# Shaping a minibinder against a bacterial cupin domain

The target is a bacterial protein containing a type-2 cupin domain. The site is a face of beta strands and their adjoining loops, which a 65-residue minibinder meets with a helix and its first and third strands.

Target sequence: MTGRWGEETGSSGVFTLYASGEPLNQGDPTEYERNTQFDNHYHDCDECWIIIEGRGQVISEGIPYEVSGGDCVATGRGHHHDFPWVQEPVLGIWFETTLEEEKRKGHLWNHTHGVARPLFDRV

Starting binder: MSEKYKDRRTTVKLFNMTEEQVDMLITVLANELTSDDIDVDIKIVKKDDKYNVTLTITRRYKVEQ

Folding the sequences together gives this model.
């Protein structure tokens, strides 16, 4: 539950992520286990996550990355990213860069979730 | 008796940031990361057309027992 279809997401925020008794991926299908409620997706802007506290696993384009406080995760436009697993509750910040041609401060809420088409179909 | 505190300090070093990236970082720190228990220190050094940033976040925890 992040916003309305067709609206901009905003360009930054604070996030928390916890192990969940009801893990969920409402994004594009994955073949790995999870204990979080995060959506595997990609969008039309670059994104940076800065991990302040906690420990877990980020997966981008099928490659896992172990992260903890002090780490930064940079995800390029068009690259799937997911935060499926948390060992210690995560506190972080995120921000995105503007799209030059679109003059936006963040991606649209039209994530690729399943059958949804990406905003940059030309890839 | 239960007035003790511990600090947890996290240091993040970011290299070769663009001006846009620095602006977004400052915005999220100023607008979103606020708490009585969190102190944020940021040091920004410009080199050529890029920026190196050291971010230090100190979070205070109350120690029980």
């Amino acid at each position: 539950m992040t916003g309305r279809w067709g609206e901009e997401t905003g360009s930054s925020g604070v996030f928390t992520l916890y192990a969940s008794g009801e893990p969920l991926n409402q994004g594009d299908p994955t073949e790995y286990e999870r204990n979080t409620q995060f959506d595997n997706h990609y969008h039309d802007c670059d994104e940076c996550w800065i991990i302040i506290e906690g420990r877990g696993q980020v997966i981008s384009e099928g490659i896992p990355y172990e992260v903890s406080g002090g780490d930064c995760v940079a995800t390029g436009r068009g690259h799937h990213h997911d935060f499926p697993w948390v060992q210690e509750p995560v506190l972080g910040i995120w921000f995105e860069t503007t799209l030059e041609e679109e003059k936006r401060k963040g991606h649209l809420w039209n994530h690729t979730h399943g059958v949804a088409r990406p905003l940059f179909d030309r890839v | 008796m239960s007035e003790k505190y511990k600090d947890r300090r996290t240091t993040v070093k970011l290299f070769n940031m663009t001006e846009e990236q620095v602006d977004m970082l400052i915005t999220v720190l100023a607008n979103e990361l606020t708490s009585d228990d969190i102190d944020v220190d940021i040091k920004i050094v410009k080199k050529d057309d890029k920026y190196n940033v050291t971010l230090t976040i100190t979070r205070r925890y109350k120690v029980e027992q």

All structures and binding effects here are computed predictions; none is measured. Each variant is built on and compared with the working design, the best so far, and replaces it only by outperforming it. Mutations always refer to the binder.

## The helix and the target's strands

Problem: What does T27D/E32D do in the binder's helix?

Solution: It outperforms the starting design in silico and becomes the working design. Position 27 makes no lasting contact before or after. E32 rests on target G13, whereas the shorter D32 only grazes S12, G13 and V14. Elsewhere, binder Q21, L33 and R59 gain contacts with target T97, I93 and L91, respectively. A better overall fit may be responsible, but neither mutation can be credited alone.

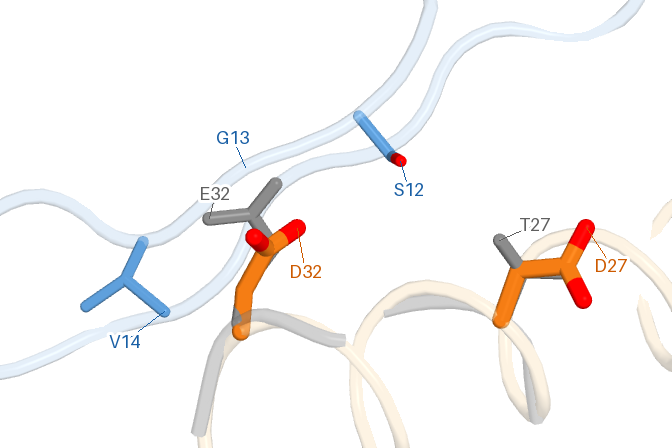
T27D/E32D near target S12, G13 and V14, with old side chains gray, new ones orange and target residues blue. The close-ups each come from a single predicted structure, whose polar contacts are dashed; a bond that most other predictions lack is treated as absent in the text.

Problem: How does L25V, mid-helix, fare?

Solution: It underperforms by a wide margin in silico, with no reliable placement on the target. L25 lies against target F95. Valine is shorter and less suited to helices, so it may lose both reach and local stability.

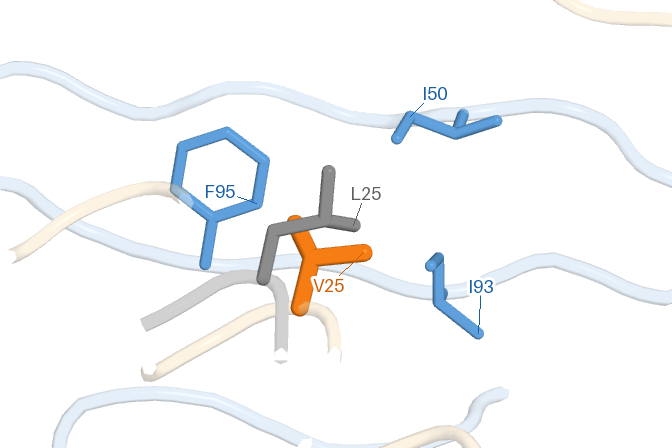
L25V beside target I50, I93 and F95.

Problem: What follows from L29F/I57F, in the helix and third strand?

Solution: In silico it falls far behind, and its binding mode is uncertain. L29 only brushes target I93, while I57 sits against target I52. The aromatic rings may crowd this patch, though either could be at fault.

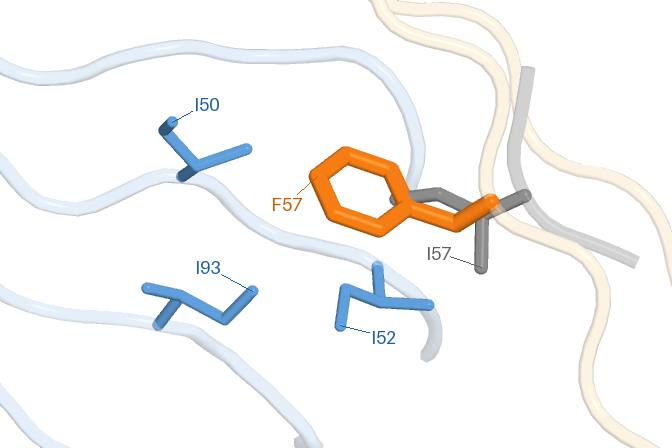
I57F with target I50, I52 and I93.

## The binder's strands and the helix ends

Problem: How does V12N/L33I, in the first strand and late helix, compare?

Solution: This variant underperforms heavily in silico. N12 keeps valine's contacts with target I50 and G70 and adds hydrogen bonds to the backbone of I51, G70 and D71. I33 retains target V14 and I93 but loses I52, and binder L25 shifts from target F95 to I93. The new bonds may not repay the cost of burying an amide and disturbing the hydrophobic contacts.

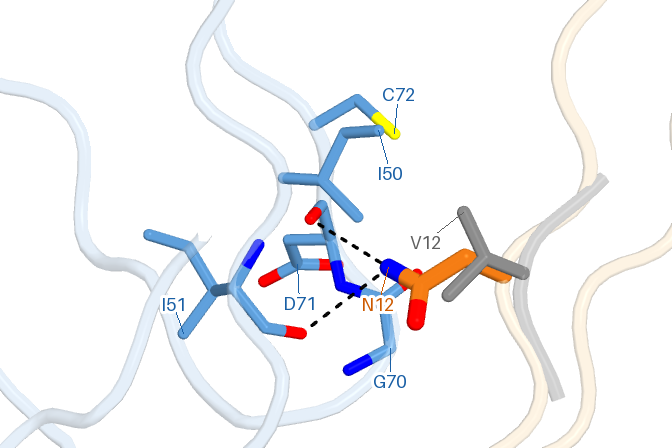
V12N among target I50, I51, G70, D71 and C72.

Problem: What is the effect of Y61K, in the third strand?

Solution: It performs about the same in silico and is not kept. Y61 touches and hydrogen-bonds to target E53; K61 forms a salt bridge with it instead. However, binder R8 loses its own bridge to E53, and R59 leaves target L91, so gains and losses may cancel.

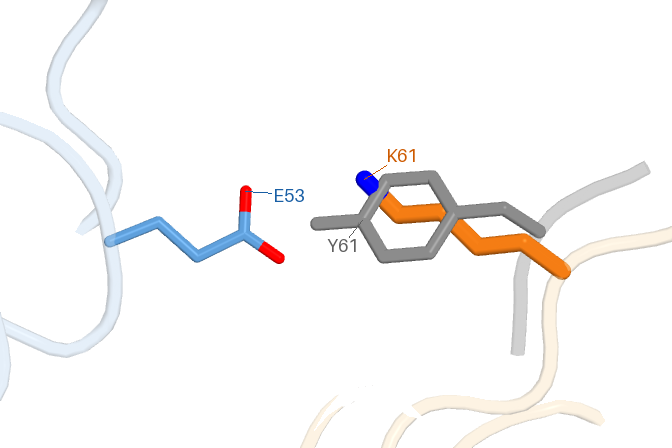
Y61K next to target E53.

Problem: What happens with E20I, early in the helix?

Solution: The variant underperforms in silico. E20 nestles against target T97 and T98, hydrogen-bonding to the latter's backbone and side chain. Isoleucine cannot make those bonds and hardly reaches T98, and binder Q21 loses target T97. This loop seems to want a hydrogen-bond acceptor.

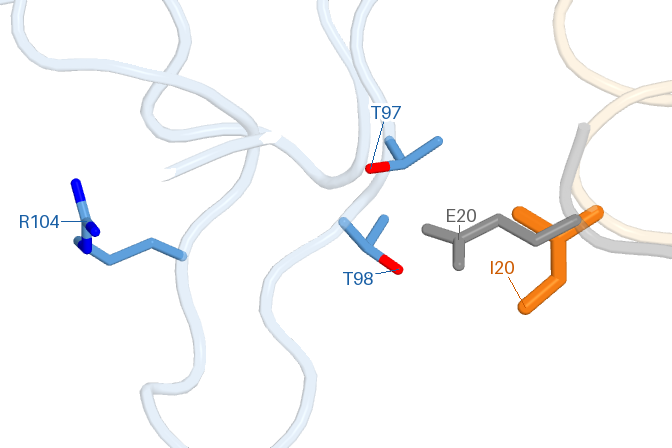
E20I near target T97, T98 and R104.

Problem: How does L33M/I57M, in the helix and third strand, perform?

Solution: It underperforms severely in silico, and no dependable complex emerges. Binder L33 and I57 both meet target I52, with L33 also covering V14 and I93. Flexible methionines may fill this space less firmly than branched side chains.

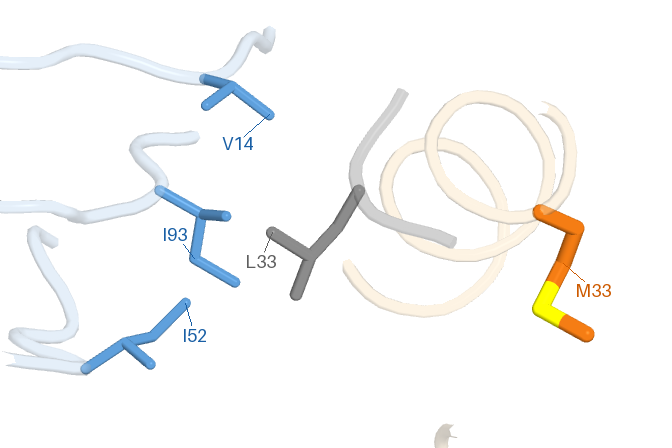
L33M laid onto the earlier design's pose, with target V14, I52 and I93.

Problem: What comes of T10L/Y61R, in the first and third strands?

Solution: The pair does far worse in silico, leaving the binder's position unresolved. T10 hydrogen-bonds to the backbone of target I52 and touches I52 and G69; Y61 bonds to target E53. Since lysine is tolerated at 61, the bulkier, nonpolar L10 is the likelier cause, though this is unproven.

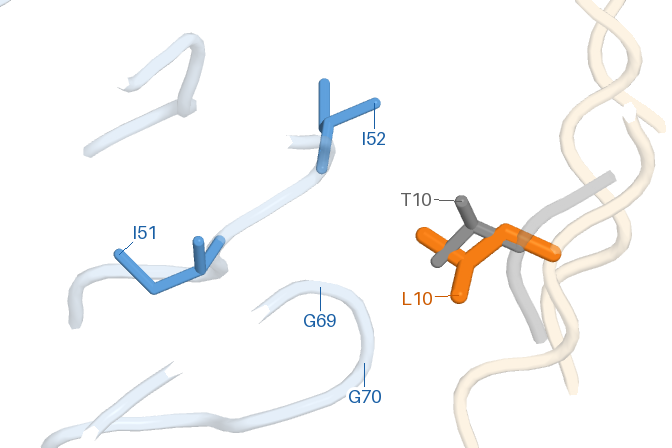
T10L beside target I51, I52, G69 and G70.

## The hydrophobic face and its polar rim

Problem: What does M17F change at the end of the first strand?

Solution: It outperforms the working design in silico and is carried forward. M17 only skims target F95, whereas F17 settles against it. A broad, rigid ring plausibly covers this aromatic surface better, outweighing binder Q21's lost contact with target T97.

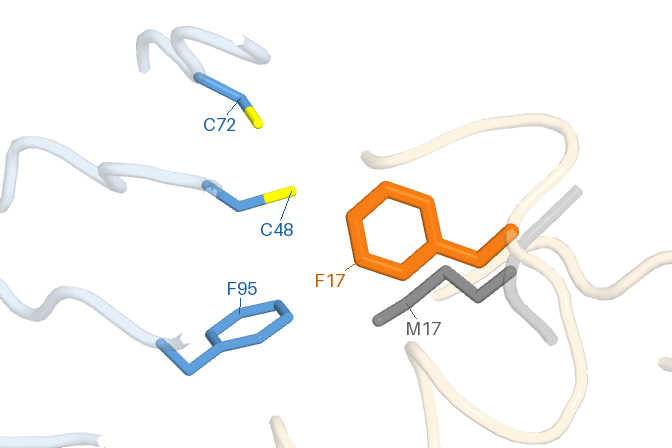
M17F with target C48, C72 and F95.

Problem: How does L33I fare alone?

Solution: In silico, it underperforms. Both side chains touch target V14, I52 and I93, so the contacts do not explain the result. Isoleucine's branching near the backbone may suit this helical position less well.

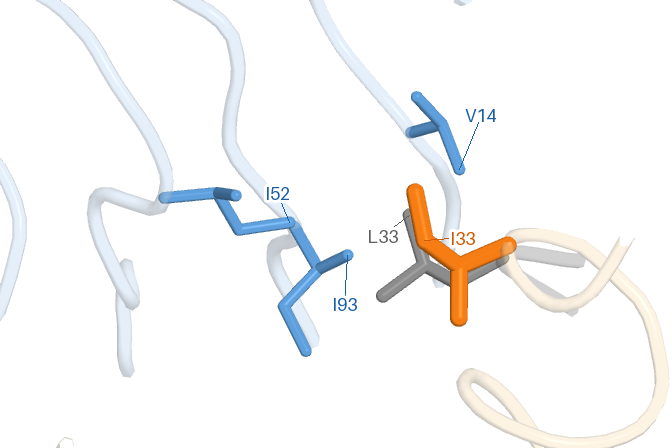
L33I against target V14, I52 and I93.

Problem: What does the charge reversal E20R do?

Solution: It too underperforms in silico. R20 forms a salt bridge with target E100 but gives up glutamate's contacts with T97 and T98. As with isoleucine, losing the hydrogen bonds to T98 probably matters, and an exposed bridge seems a poor substitute.

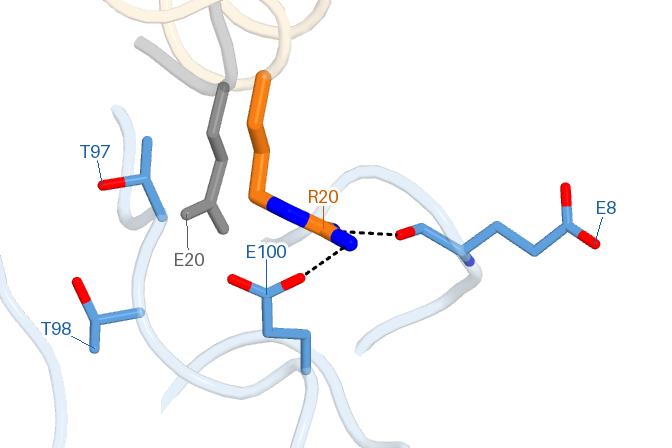
E20R near target E8, T97, T98 and E100.

Problem: How does the helix pair L25I/D32E compare?

Solution: The working design outperforms it in silico. I25 keeps target F95 and adds I50, while E32 goes from aspartate's glancing contacts to resting on V14. But binder F17 loses target F95, and L33 exchanges target I93 for L91. These shifts may cost more than the additions bring.

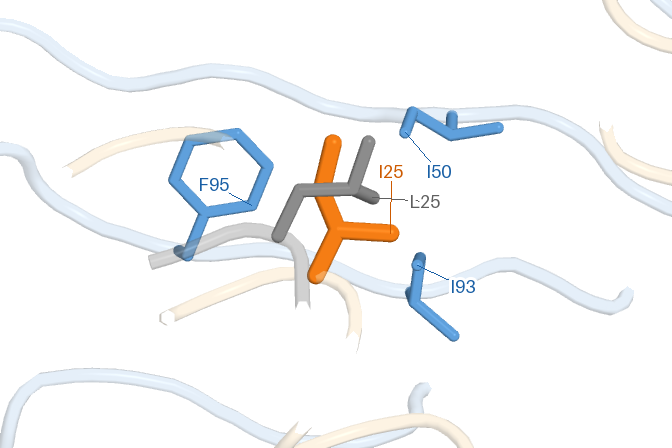
L25I with target I50, I93 and F95.

Problem: What results from M24I/L33N, both in the helix?

Solution: It underperforms drastically in silico, without a trustworthy binding arrangement. M24 lies along target S11 and F95, and L33 covers target V14, I52 and I93. A polar asparagine probably suits that hydrophobic patch badly, although I24 may contribute.

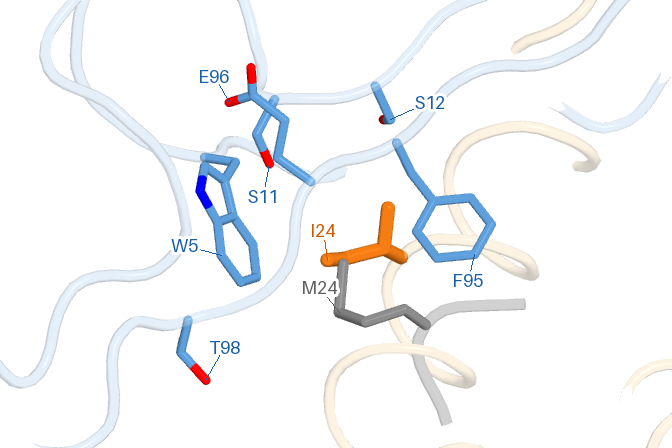
M24I among target W5, S11, S12, F95, E96 and T98.

Problem: What does M24K do in the helix?

Solution: This mutation outperforms in silico and joins the working design. K24 gives up target S11, but its hydrocarbon stem stays on F95 while its amine hydrogen-bonds to the backbone of E96. Binder F17 gains target C48, and D27 and D32 form salt bridges with target R4; E20 fits less closely against target T98 but keeps its hydrogen bonds. Lysine's mixed character appears to suit this border between hydrophobic and polar surfaces.

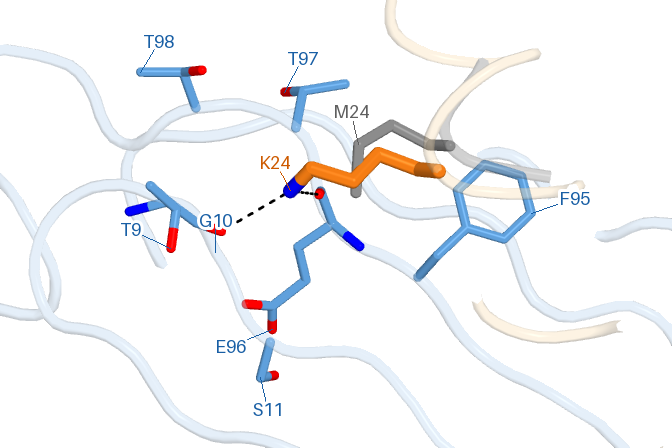
M24K among target T9, G10, S11, F95, E96, T97 and T98.

## The binder's sheet and the middle of the helix

Problem: How does N16G/R59V, in the first and third strands, perform?

Solution: It trails far behind in silico, with no convincing complex. N16 has no persistent target contact, but glycine could loosen its strand. R59 bridges to target E53 and leans on L91; valine lacks the charge and reach for that role.

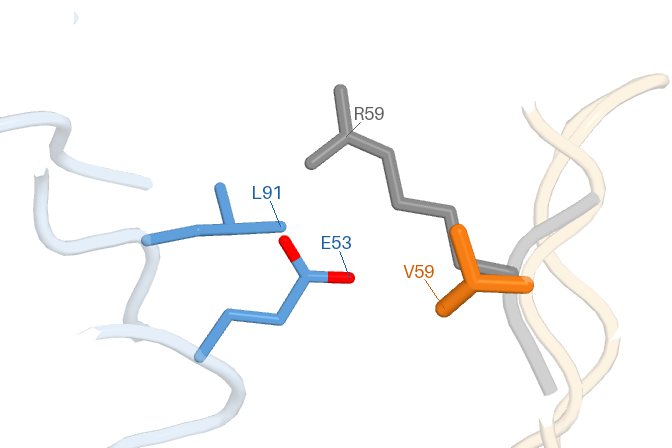
R59V laid onto the earlier design's pose, with target E53 and L91.

Problem: What about L14M/R59V, in the same strands?

Solution: Again the variant underperforms greatly in silico and cannot be placed reliably. L14 fits against target I50 and C72, which methionine may match less well. The shared R59V points to the lost bridge with target E53, though the mutation is never tested alone.

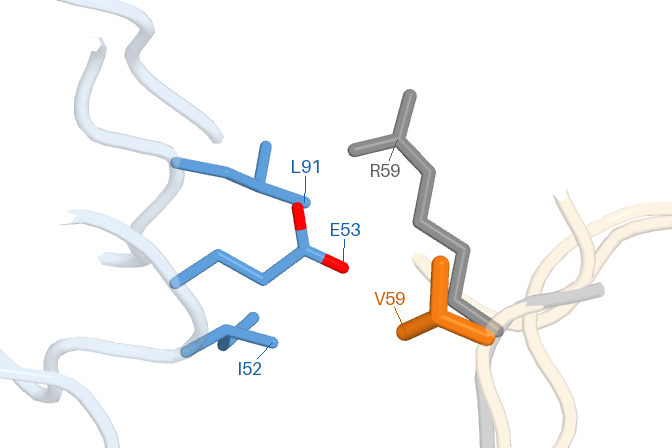
R59V laid onto the earlier design's pose, beside target I52, E53 and L91.

Problem: What is the outcome of K24L/V28L, mid-helix?

Solution: In silico it underperforms by a large margin, and its docking is uncertain. Leucine cannot reproduce K24's bond to the backbone of target E96. V28 sits close to target S12, G13 and I93, where a larger side chain may not fit.

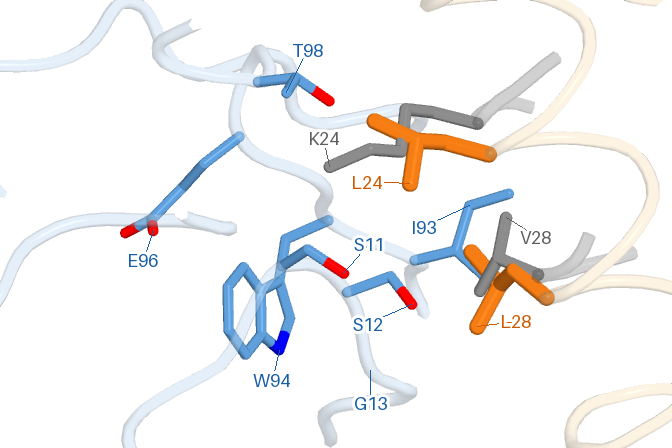
K24L/V28L near target S11, S12, G13, I93, W94, E96 and T98.

## What the target wants

The best design carries M17F/M24K/T27D/E32D. It far outperforms the starting design in silico, and its interface is predicted with confidence.

Final binder: MSEKYKDRRTTVKLFNFTEEQVDKLIDVLANDLTSDDIDVDIKIVKKDDKYNVTLTITRRYKVEQ

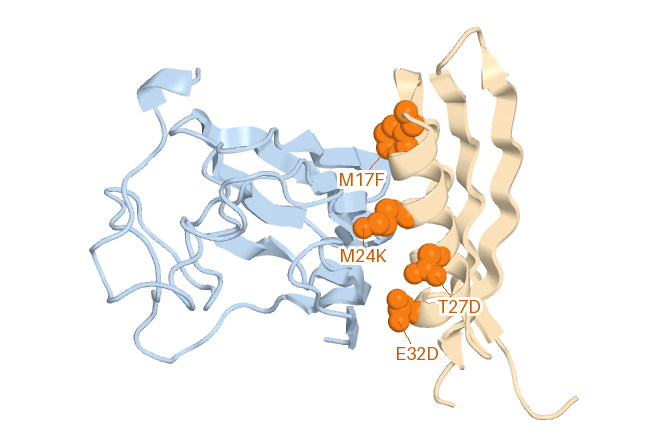
The final complex, with the target pale blue, the binder pale orange and side chains that differ from the start as orange spheres.

The predictions favor a closely fitted hydrophobic center. Target F95 takes an aromatic ring at binder position 17 and leucine at 25, with Q21 alongside. Binder V12, L14, V28, L33 and I57 cover the patch formed by target V14, I50, I52, C72 and I93. Even isoleucine at 33 is disfavored.

Around the rim, the predictions favor specific polar partners: binder E20 for target T98, K24 for the backbone of E96, and T10 for the backbone of I52. Aspartates at binder 27 and 32 pair with target R4, while binder R8, R59 and Y61 engage target E53. Position 61 also tolerates lysine.

The predictions argue against shortening binder L25 or replacing E20 with a nonpolar or positive residue. More tentatively, because the evidence comes from paired mutations, they disfavor bulky or polar additions to the center and removal of R59. A new hydrogen bond or salt bridge offers little predicted benefit when it comes at the expense of existing contacts.